Reading a nanobody interface on the molybdenum-pterin-binding protein MopA

The surface that this nanobody covers has two parts: an edge strand with its neighbouring loops, and a helical stretch near the end of the chain that is rich in acidic and polar residues. The target is the bacterial molybdenum-pterin-binding protein MopA. No effect on binding described here was observed at the bench; the structures and the outcomes are all computed predictions.

Target sequence: MDIKFELRYKIWLDRNGKAFGDGPLELLKNIEKNGSLSKAAKEMNMSYSQAWNLLNTIEKRLGIKLVVSKAGGENGGGSEVTDEAKALMKKYEEFREKVDNSLCSIFNEIFN

Starting nanobody sequence: QVQLQESGGGLVQAGGSLRLSCAASGSTSSILLIGWYRQAPGKEREQVAGINNDGNTFYADSVKGRFTISRDNDTVYLQMNSLKPEDTAVYYCAAQTRVGRGRISGFDYWGQGTQVTVSS

Predicted starting complex, target first:
Amino acid sequence: MDIKFELRYKIWLDRNGKAFGDGPLELLKNIEKNGSLSKAAKEMNMSYSQAWNLLNTIEKRLGIKLVVSKAGGENGGGSEVTDEAKALMKKYEEFREKVDNSLCSIFNEIFN
Amino acid sequence: QVQLQESGGGLVQAGGSLRLSCAASGSTSSILLIGWYRQAPGKEREQVAGINNDGNTFYADSVKGRFTISRDNDTVYLQMNSLKPEDTAVYYCAAQTRVGRGRISGFDYWGQGTQVTVSS
């Protein structure tokens, strides 16, 4: 075939609705990096309210806490990613890597 | 940006062996799969073999059992045994990359090619 394709797809983990995916992963990584939900939301072009609602929704669906508040220090309090969240993030990253590798192989077997 | 460089081509008698190398440099962490392709004069470029990051391989039917693809870090090898005159071609390596969340490129990066000539 002379037609050239790029592959695009969406995938998420469902538990009574979307419970985890690429967006939540990125938000948690940015919270871990910045120590702040507000700064993490800003980096993702989300309002604080949008980021907070996303976290509350997925925490409810997962039945675990992903982020906890830290008591105030210089410039007030911050946010911390829980150990449960870090474990889920690591598993999800591994899952996504294997998905990308597999899709790349399947796509080549069929379209190339 | 990814750069690919082939080496190991040459002239060999039928039944002989060659090993091609594809060295990747640049933004190699984005590479998901490296494939080998070949093109004989007057023919369309055809897939020969490929290897993904998990070590999963695939081969064209015409080379199964004779060619073996392998990977060592950022270098991919194509071991070519029991060569036939029909294997004469310019061999290219090419890469697919992760270009975003849920986005995998086509083969956007190609080497310059290495000539393999198998004499009767």

On the target, the strand offers Glu6, Leu7 and Arg8, and the helices offer Glu97, Asp100, Asn101, Cys104 and Asn108. The binder's third CDR loop lies along the strand. There Ile104 pairs backbone to backbone with target Leu7, and Arg103 forms a salt bridge with Glu6. Its first two CDR loops face the helices. This starting nanobody is the first working design.

What happens with Leu33Ile + Arg98Val + Arg101Phe? In CDR1, Leu33 packs on target Cys104. In CDR3, Arg98 forms a salt bridge with Asp100, and Arg101 forms one with Glu26 while packing on Asp22. The mutant is predicted to be strongly damaging, and the working design stays. None of the new side chains gets a confident placement. A likely reason is the loss of two positive charges that face acidic residues, though the three substitutions cannot be separated.

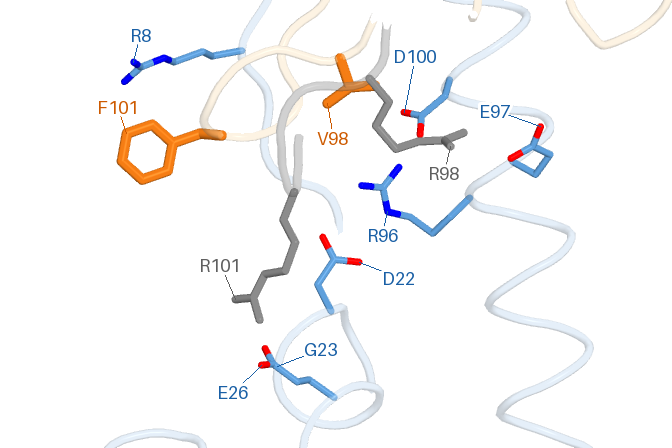
Arg101Phe and Arg98Val (old side chains gray, new ones orange), laid onto the earlier design's pose, with target residues including Asp22, Glu26 and Asp100 in blue. Only one of the repeated predictions is pictured each time, with dashes for its possible hydrogen bonds; only those that persist from model to model count as bonds in the text.

Next come Phe58Asn + Gln96Met + Arg101Pro. Phe58, in CDR2, packs on target Asn108; Gln96 packs on Cys104 and hydrogen-bonds to Asn108; Arg101 has the contacts just described. Does the trio help? It is predicted to be advantageous, and all three substitutions are carried forward. Asn58 now hydrogen-bonds to Asn108, Met96 packs on Cys104 and target Phe107, and Pro101 keeps the packing on Asp22 but not the salt bridge. Nonpolar Met probably suits its new neighbours, but the gain belongs to the set.

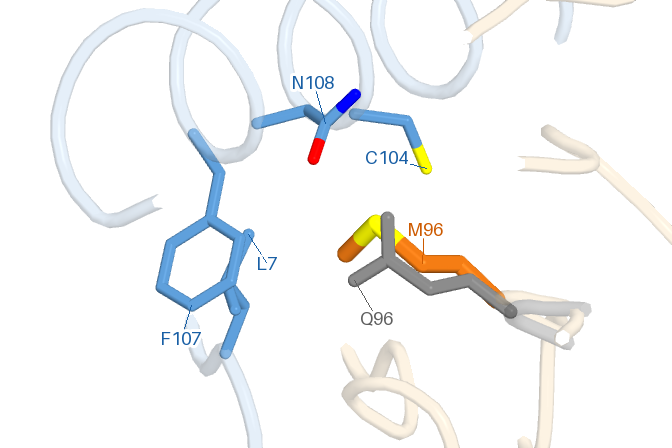
Gln96Met beside target residues Leu7, Cys104, Phe107 and Asn108.

Can the interface absorb Asn52Leu + Asp54Asn + Arg103Val? The side chain of Asn52 hydrogen-bonds to the backbone of target Asn101 and to Ser105, Asp54 hydrogen-bonds to Asn101, and Arg103 pairs with Glu6 while lying close to Arg8. The mutant is predicted to be tolerated, about level with the working design, which stays unchanged. Leu52 still packs on Asn101, Asn54 makes only slight contact there, and Val103 packs on Glu6 and Arg8. The neighbouring binder residue Asn53 gains hydrogen bonds to Glu97 and Asn101, which may offset the polar contacts lost.

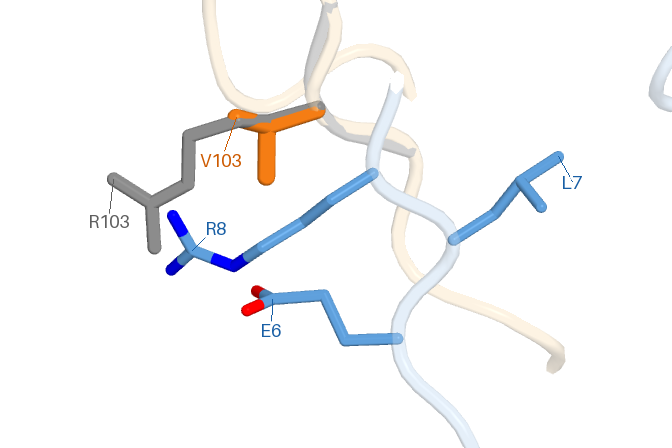
Arg103Val against target strand residues Glu6, Leu7 and Arg8.

Consider Arg98Leu + Gly102Arg. Arg98 holds its salt bridge with target Asp100, while Gly102 hydrogen-bonds backbone to backbone with Tyr9. Is a longer side chain at 102 worth having? The pair is predicted to be badly damaging and is not kept. Leu98 hardly contacts Asp100. Arg102 keeps the backbone bond, packs on Tyr9 and forms a salt bridge with Asp22, yet it also sits near the like charge of target Arg96. The likeliest cost is the lost charge pairing at 98, but the two substitutions were not tested apart.

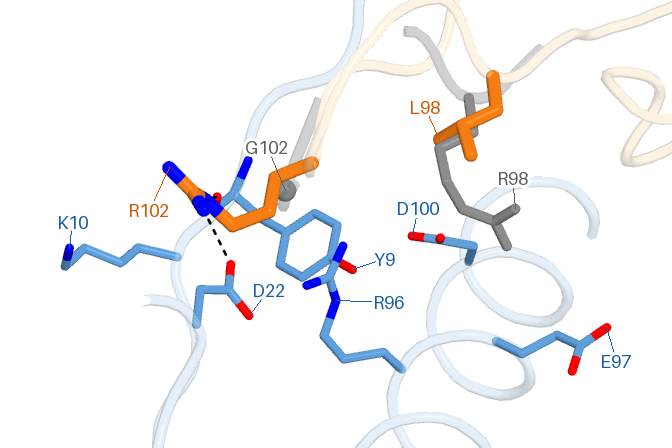
Gly102Arg and Arg98Leu, with target residues including Tyr9, Asp22, Arg96 and Asp100.

Asn56Val + Val99Leu changes two residues with little to lose: Asn56 in CDR2 only grazes target Ser105, and Val99 in CDR3 only grazes Glu6. Does it matter what stands there? The mutant is predicted to be advantageous, and both substitutions join the working design. Val56 touches Ser105 as lightly as before, whereas Leu99 now packs on Glu6. The larger nonpolar side chain probably gives fuller contact, although Val56 may contribute too.

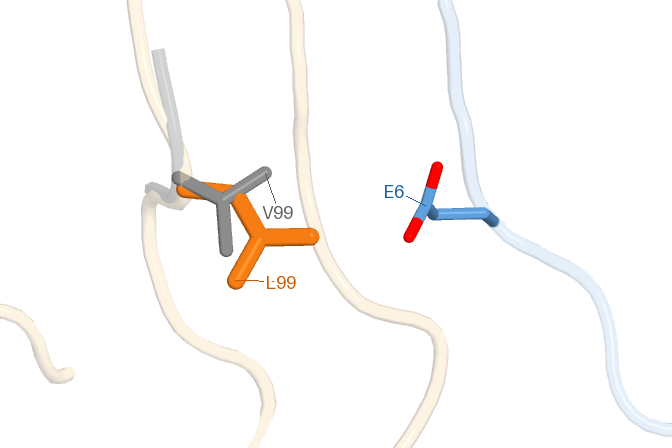
Val99Leu next to target Glu6.

What of Gly50Asn + Arg103Glu + Gly106Tyr? Gly50 makes slight contact with target Asn108, Arg103 bridges to Glu6, and Gly106 pairs backbone to backbone with Phe5. The prediction is damaging, though less severely than for some other mutants, and the working design stands. Tyr106 keeps the backbone bond and packs on Lys4, Phe5 and target Phe107; Glu103 now pairs with Arg8; Asn50 changes little. Elsewhere, binder residues Leu33 and Tyr37 lose contacts with Asn108, and Met96 loses Leu7. Those losses may outweigh the new aromatic packing.

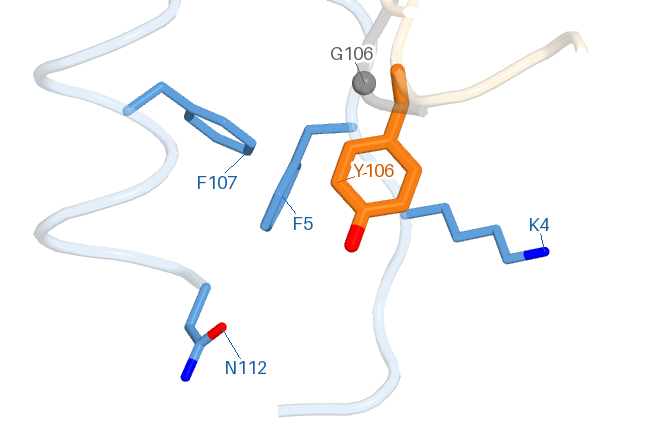
Gly106Tyr among target residues Lys4, Phe5, Phe107 and Asn112.

Would smaller side chains do in Asn52Ser + Arg103Pro? Asn52 hydrogen-bonds to Asn101 and Ser105 on the target, and Arg103 bridges to Glu6. The mutant is predicted to be severely damaging and is dropped, with neither new residue confidently placed. Lost charge alone is a weak explanation, since Val103 was tolerated in an earlier combination. Proline's rigidity within the loop is a possible cause.

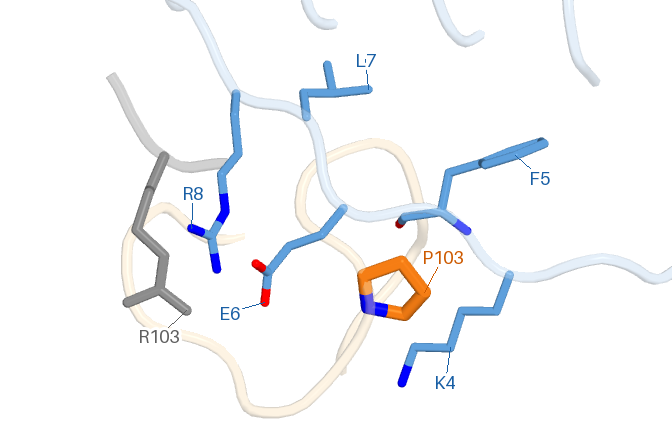
Arg103Pro, laid onto the earlier design's pose, with target residues Lys4 to Arg8.

Leu32Tyr + Asp108Gln puts an aromatic ring in CDR1, where Leu32 packs on target Asp100 and Cys104. Asp108 has no steady contact with the target. Is the added hydroxyl useful? Tyr32 does hydrogen-bond to Asp100 and keeps the old packing, yet the mutant is predicted to be heavily damaging, so the working design stays. Binder residue Tyr37 loses its hydrogen bond to Asn108, and Asn52 no longer packs on Asn101. The bulkier ring may disturb its neighbours.

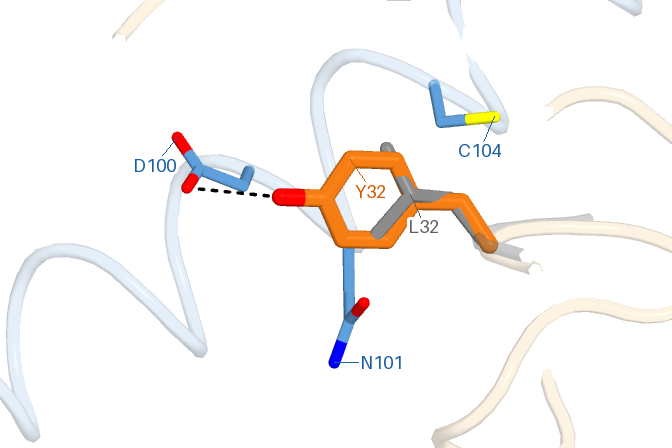
Leu32Tyr near target residues Asp100, Asn101 and Cys104.

How does CDR2 take Asn52Asp + Asn53His? Asn52 contacts target Asn101 and Ser105; Asn53 lightly touches Glu97 and Asn101. This mutant, too, is predicted to be strongly damaging and is set aside. Asp52 keeps its hydrogen bond to Ser105 but loses Asn101 entirely, Asp54 stops packing on Asn101, and His53 touches its surroundings as lightly as Asn53 did. Losing the hold on Asn101 is a plausible reason; Leu52, tolerated earlier, kept its packing there.

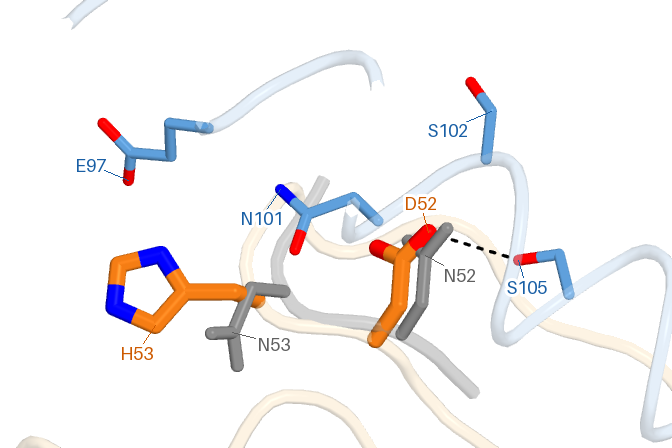
Asn52Asp and Asn53His facing target residues Glu97, Asn101, Ser102 and Ser105.

Leu32Ile + Leu33Ile + Ile104Val swaps nonpolar residues for nonpolar ones. Leu32 packs on target Asp100 and Cys104, Leu33 on Cys104 and Asn108, and Ile104 on Leu7, Asp100, Leu103 and Cys104. Are such close relatives interchangeable? Apparently not as a set: the mutant is predicted to be very damaging, no new side chain is confidently placed, and the working design remains. Polarity hardly changes, so side-chain shape may matter, but no contacts are available to show how.

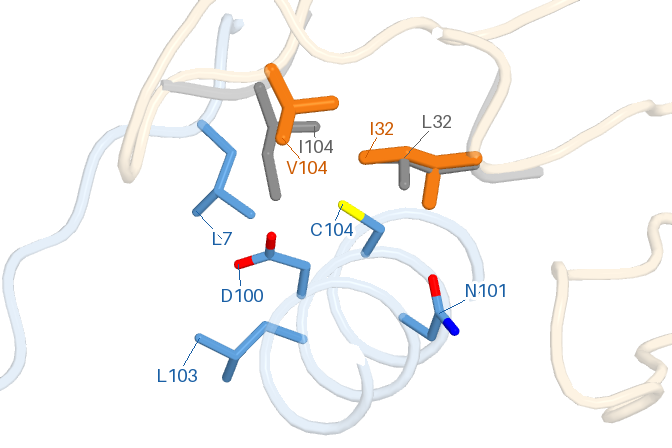
Ile104Val and Leu32Ile, with target residues Leu7, Asp100, Asn101, Leu103 and Cys104.

In Leu32Met + Arg98Ser, Leu32 has the packing just described and Arg98 forms salt bridges with target Glu97 and Asp100. Which loss would show? The mutant is predicted to be greatly damaging and is not adopted. Met32 still packs on Asp100 and Cys104, while Ser98 has no steady contact. The missing positive charge opposite two acidic residues is the likelier cause, though Met32 is not cleared.

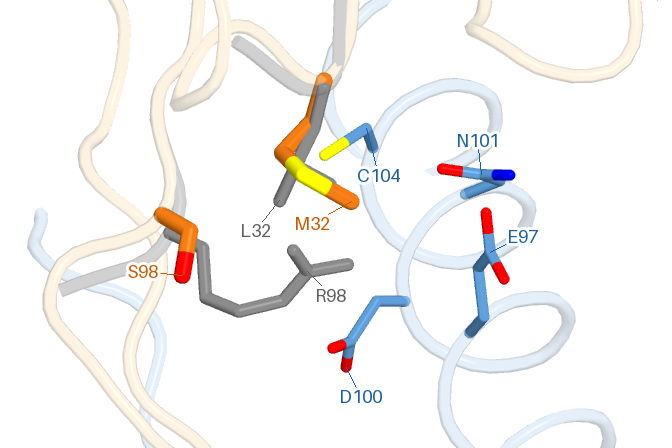
Leu32Met and Arg98Ser with target residues Glu97, Asp100, Asn101 and Cys104.

Does more bulk at 96 help in Leu32Thr + Met96Trp + Pro101Ile? Leu32 packs on target Asp100 and Cys104, Met96 on Leu7, Cys104 and Phe107, and Pro101 lightly touches Asp22 and Arg96. The prediction is strongly damaging, with no confident placement for any of the three, and the working design holds. Trp may simply be too large for the space Met fills, but Thr32 and Ile101 could share the blame.

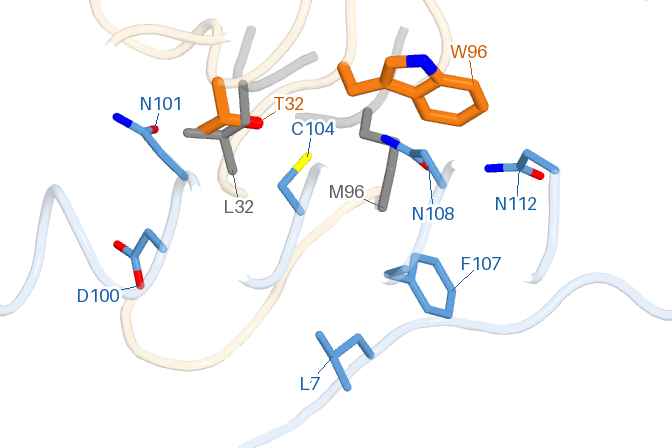
Met96Trp and Leu32Thr, with target residues including Leu7, Asp100, Cys104 and Phe107.

Asn53Ser + Gly102Glu returns to position 102, now with a negative charge. Asn53 lightly touches target Glu97 and Asn101, and Gly102 keeps its backbone bond with Tyr9. Does reversing the charge rescue a side chain here? It does not: the mutant is predicted to be profoundly damaging and is discarded. Glu102 keeps the backbone bond and forms a salt bridge with Lys10, but it lies close to Asp22. Arg102 earlier also gained a salt bridge and met a like charge, so this mixed patch may suit no charged side chain.

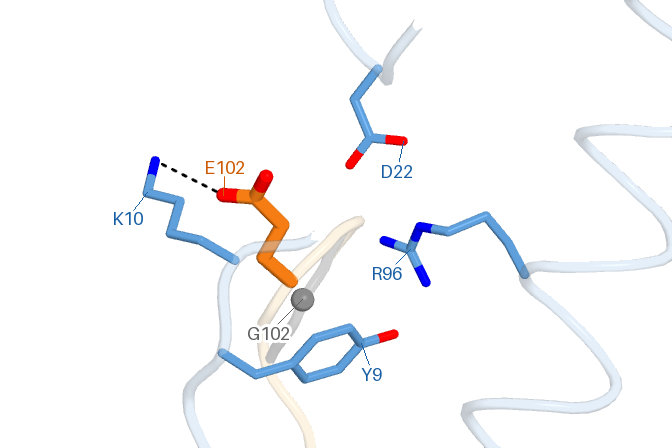
Gly102Glu among target residues Tyr9, Lys10, Asp22 and Arg96.

What if charge enters CDR1 and flips in CDR3, as in Leu33Lys + Arg103Glu? Leu33 packs on target Cys104 and Asn108; Arg103 bridges to Glu6. The pair is predicted to be seriously damaging, and the working design stays. The whole pose shifts. Lys33 keeps only Cys104, Glu103 pairs with Arg8 instead of Glu6, and Met96 loses Leu7. A charged Lys probably fits poorly where a nonpolar side chain had packed.

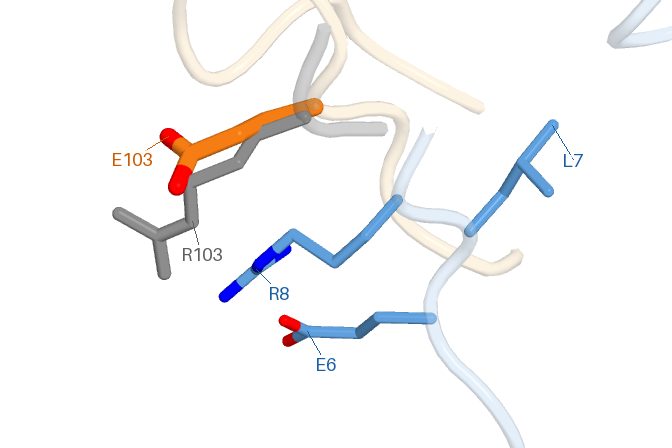
Arg103Glu beside target residues Glu6, Leu7 and Arg8.

Met96Arg + Arg103Lys + Ser105Val alters three CDR3 positions. Met96 packs on target Leu7, Cys104 and Phe107, Arg103 bridges to Glu6, and Ser105 lightly touches Phe5. Is a positive charge welcome at 96? The mutant is predicted to be acutely damaging, none of the new residues is confidently placed, and nothing is carried forward. Lys103 preserves its charge, so Arg96 among largely nonpolar neighbours is the more natural suspect, without being proven.

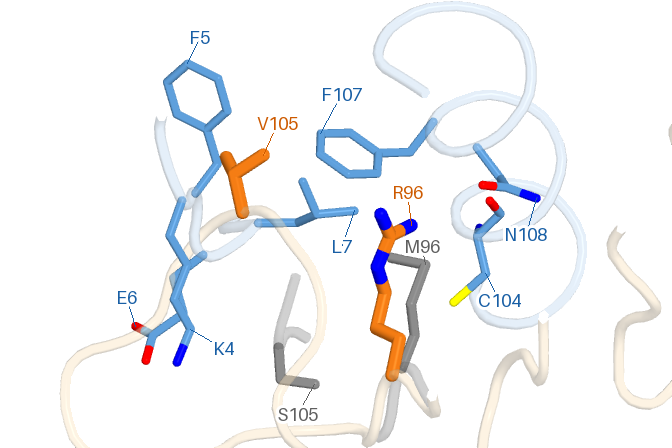
Met96Arg and Ser105Val, laid onto the earlier design's pose, with target residues including Phe5, Leu7, Cys104 and Phe107.

Finally, can Leu33Phe + Asn58Met stand in for the originals? Leu33 packs on target Cys104 and Asn108, and Asn58 hydrogen-bonds to Asn108. The mutant is predicted to be tolerated, roughly equal to the working design, which is kept. Phe33 holds both contacts and Met58 packs on Asn108. Binder residue Gln47 gains a hydrogen bond to Asn108, which may make up for the one lost at 58, while Arg98 loses its salt bridge with Glu97.

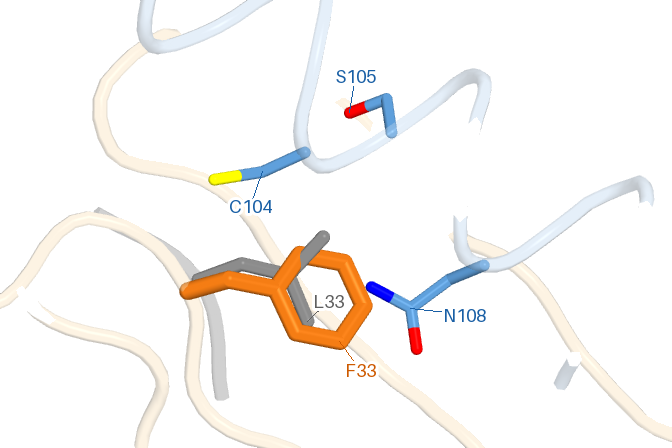
Leu33Phe with target residues Cys104, Ser105 and Asn108.

The best design overall is therefore the start plus Phe58Asn, Gln96Met, Arg101Pro, Asn56Val and Val99Leu. It is predicted to bind far better than the start, with moderate confidence in its modelled interface.

Final nanobody sequence: QVQLQESGGGLVQAGGSLRLSCAASGSTSSILLIGWYRQAPGKEREQVAGINNDGVTNYADSVKGRFTISRDNDTVYLQMNSLKPEDTAVYYCAAMTRLGPGRISGFDYWGQGTQVTVSS

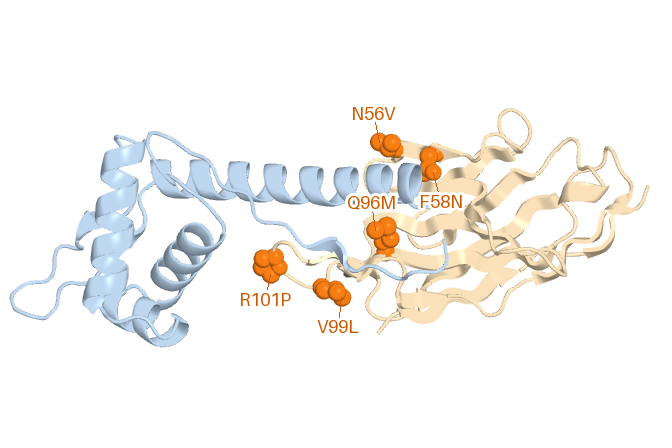
The whole complex, target pale blue and binder pale orange, with the side chains that differ from the start shown as orange spheres.

What does this target want from a binder? The predictions favor a positive Arg at 98, opposite Glu97 and Asp100: Val, Leu and Ser all appear in strongly damaging mutants, though always alongside other changes. They favor Leu at 32, where Tyr, Ile, Met and Thr all fare badly in company, and a nonpolar side chain at 33, where Phe is tolerated but Lys and Ile are not in the sets tried. At 96, Met against Leu7, Cys104 and Phe107 looks better than bulky Trp or charged Arg. At 99, Leu gives useful packing on Glu6. At 52, Asn serves well, and keeping contact with Asn101 seems to matter. At 58, either Asn or Met can meet Asn108. Arg at 103 suits Glu6, and Glu or Pro is best avoided there, yet Val's tolerance shows that the charge is not strictly required. Gly at 102 should stay, since both charged replacements coincide with large predicted losses. Because most substitutions came in groups, these are leanings to test one at a time, not settled rules.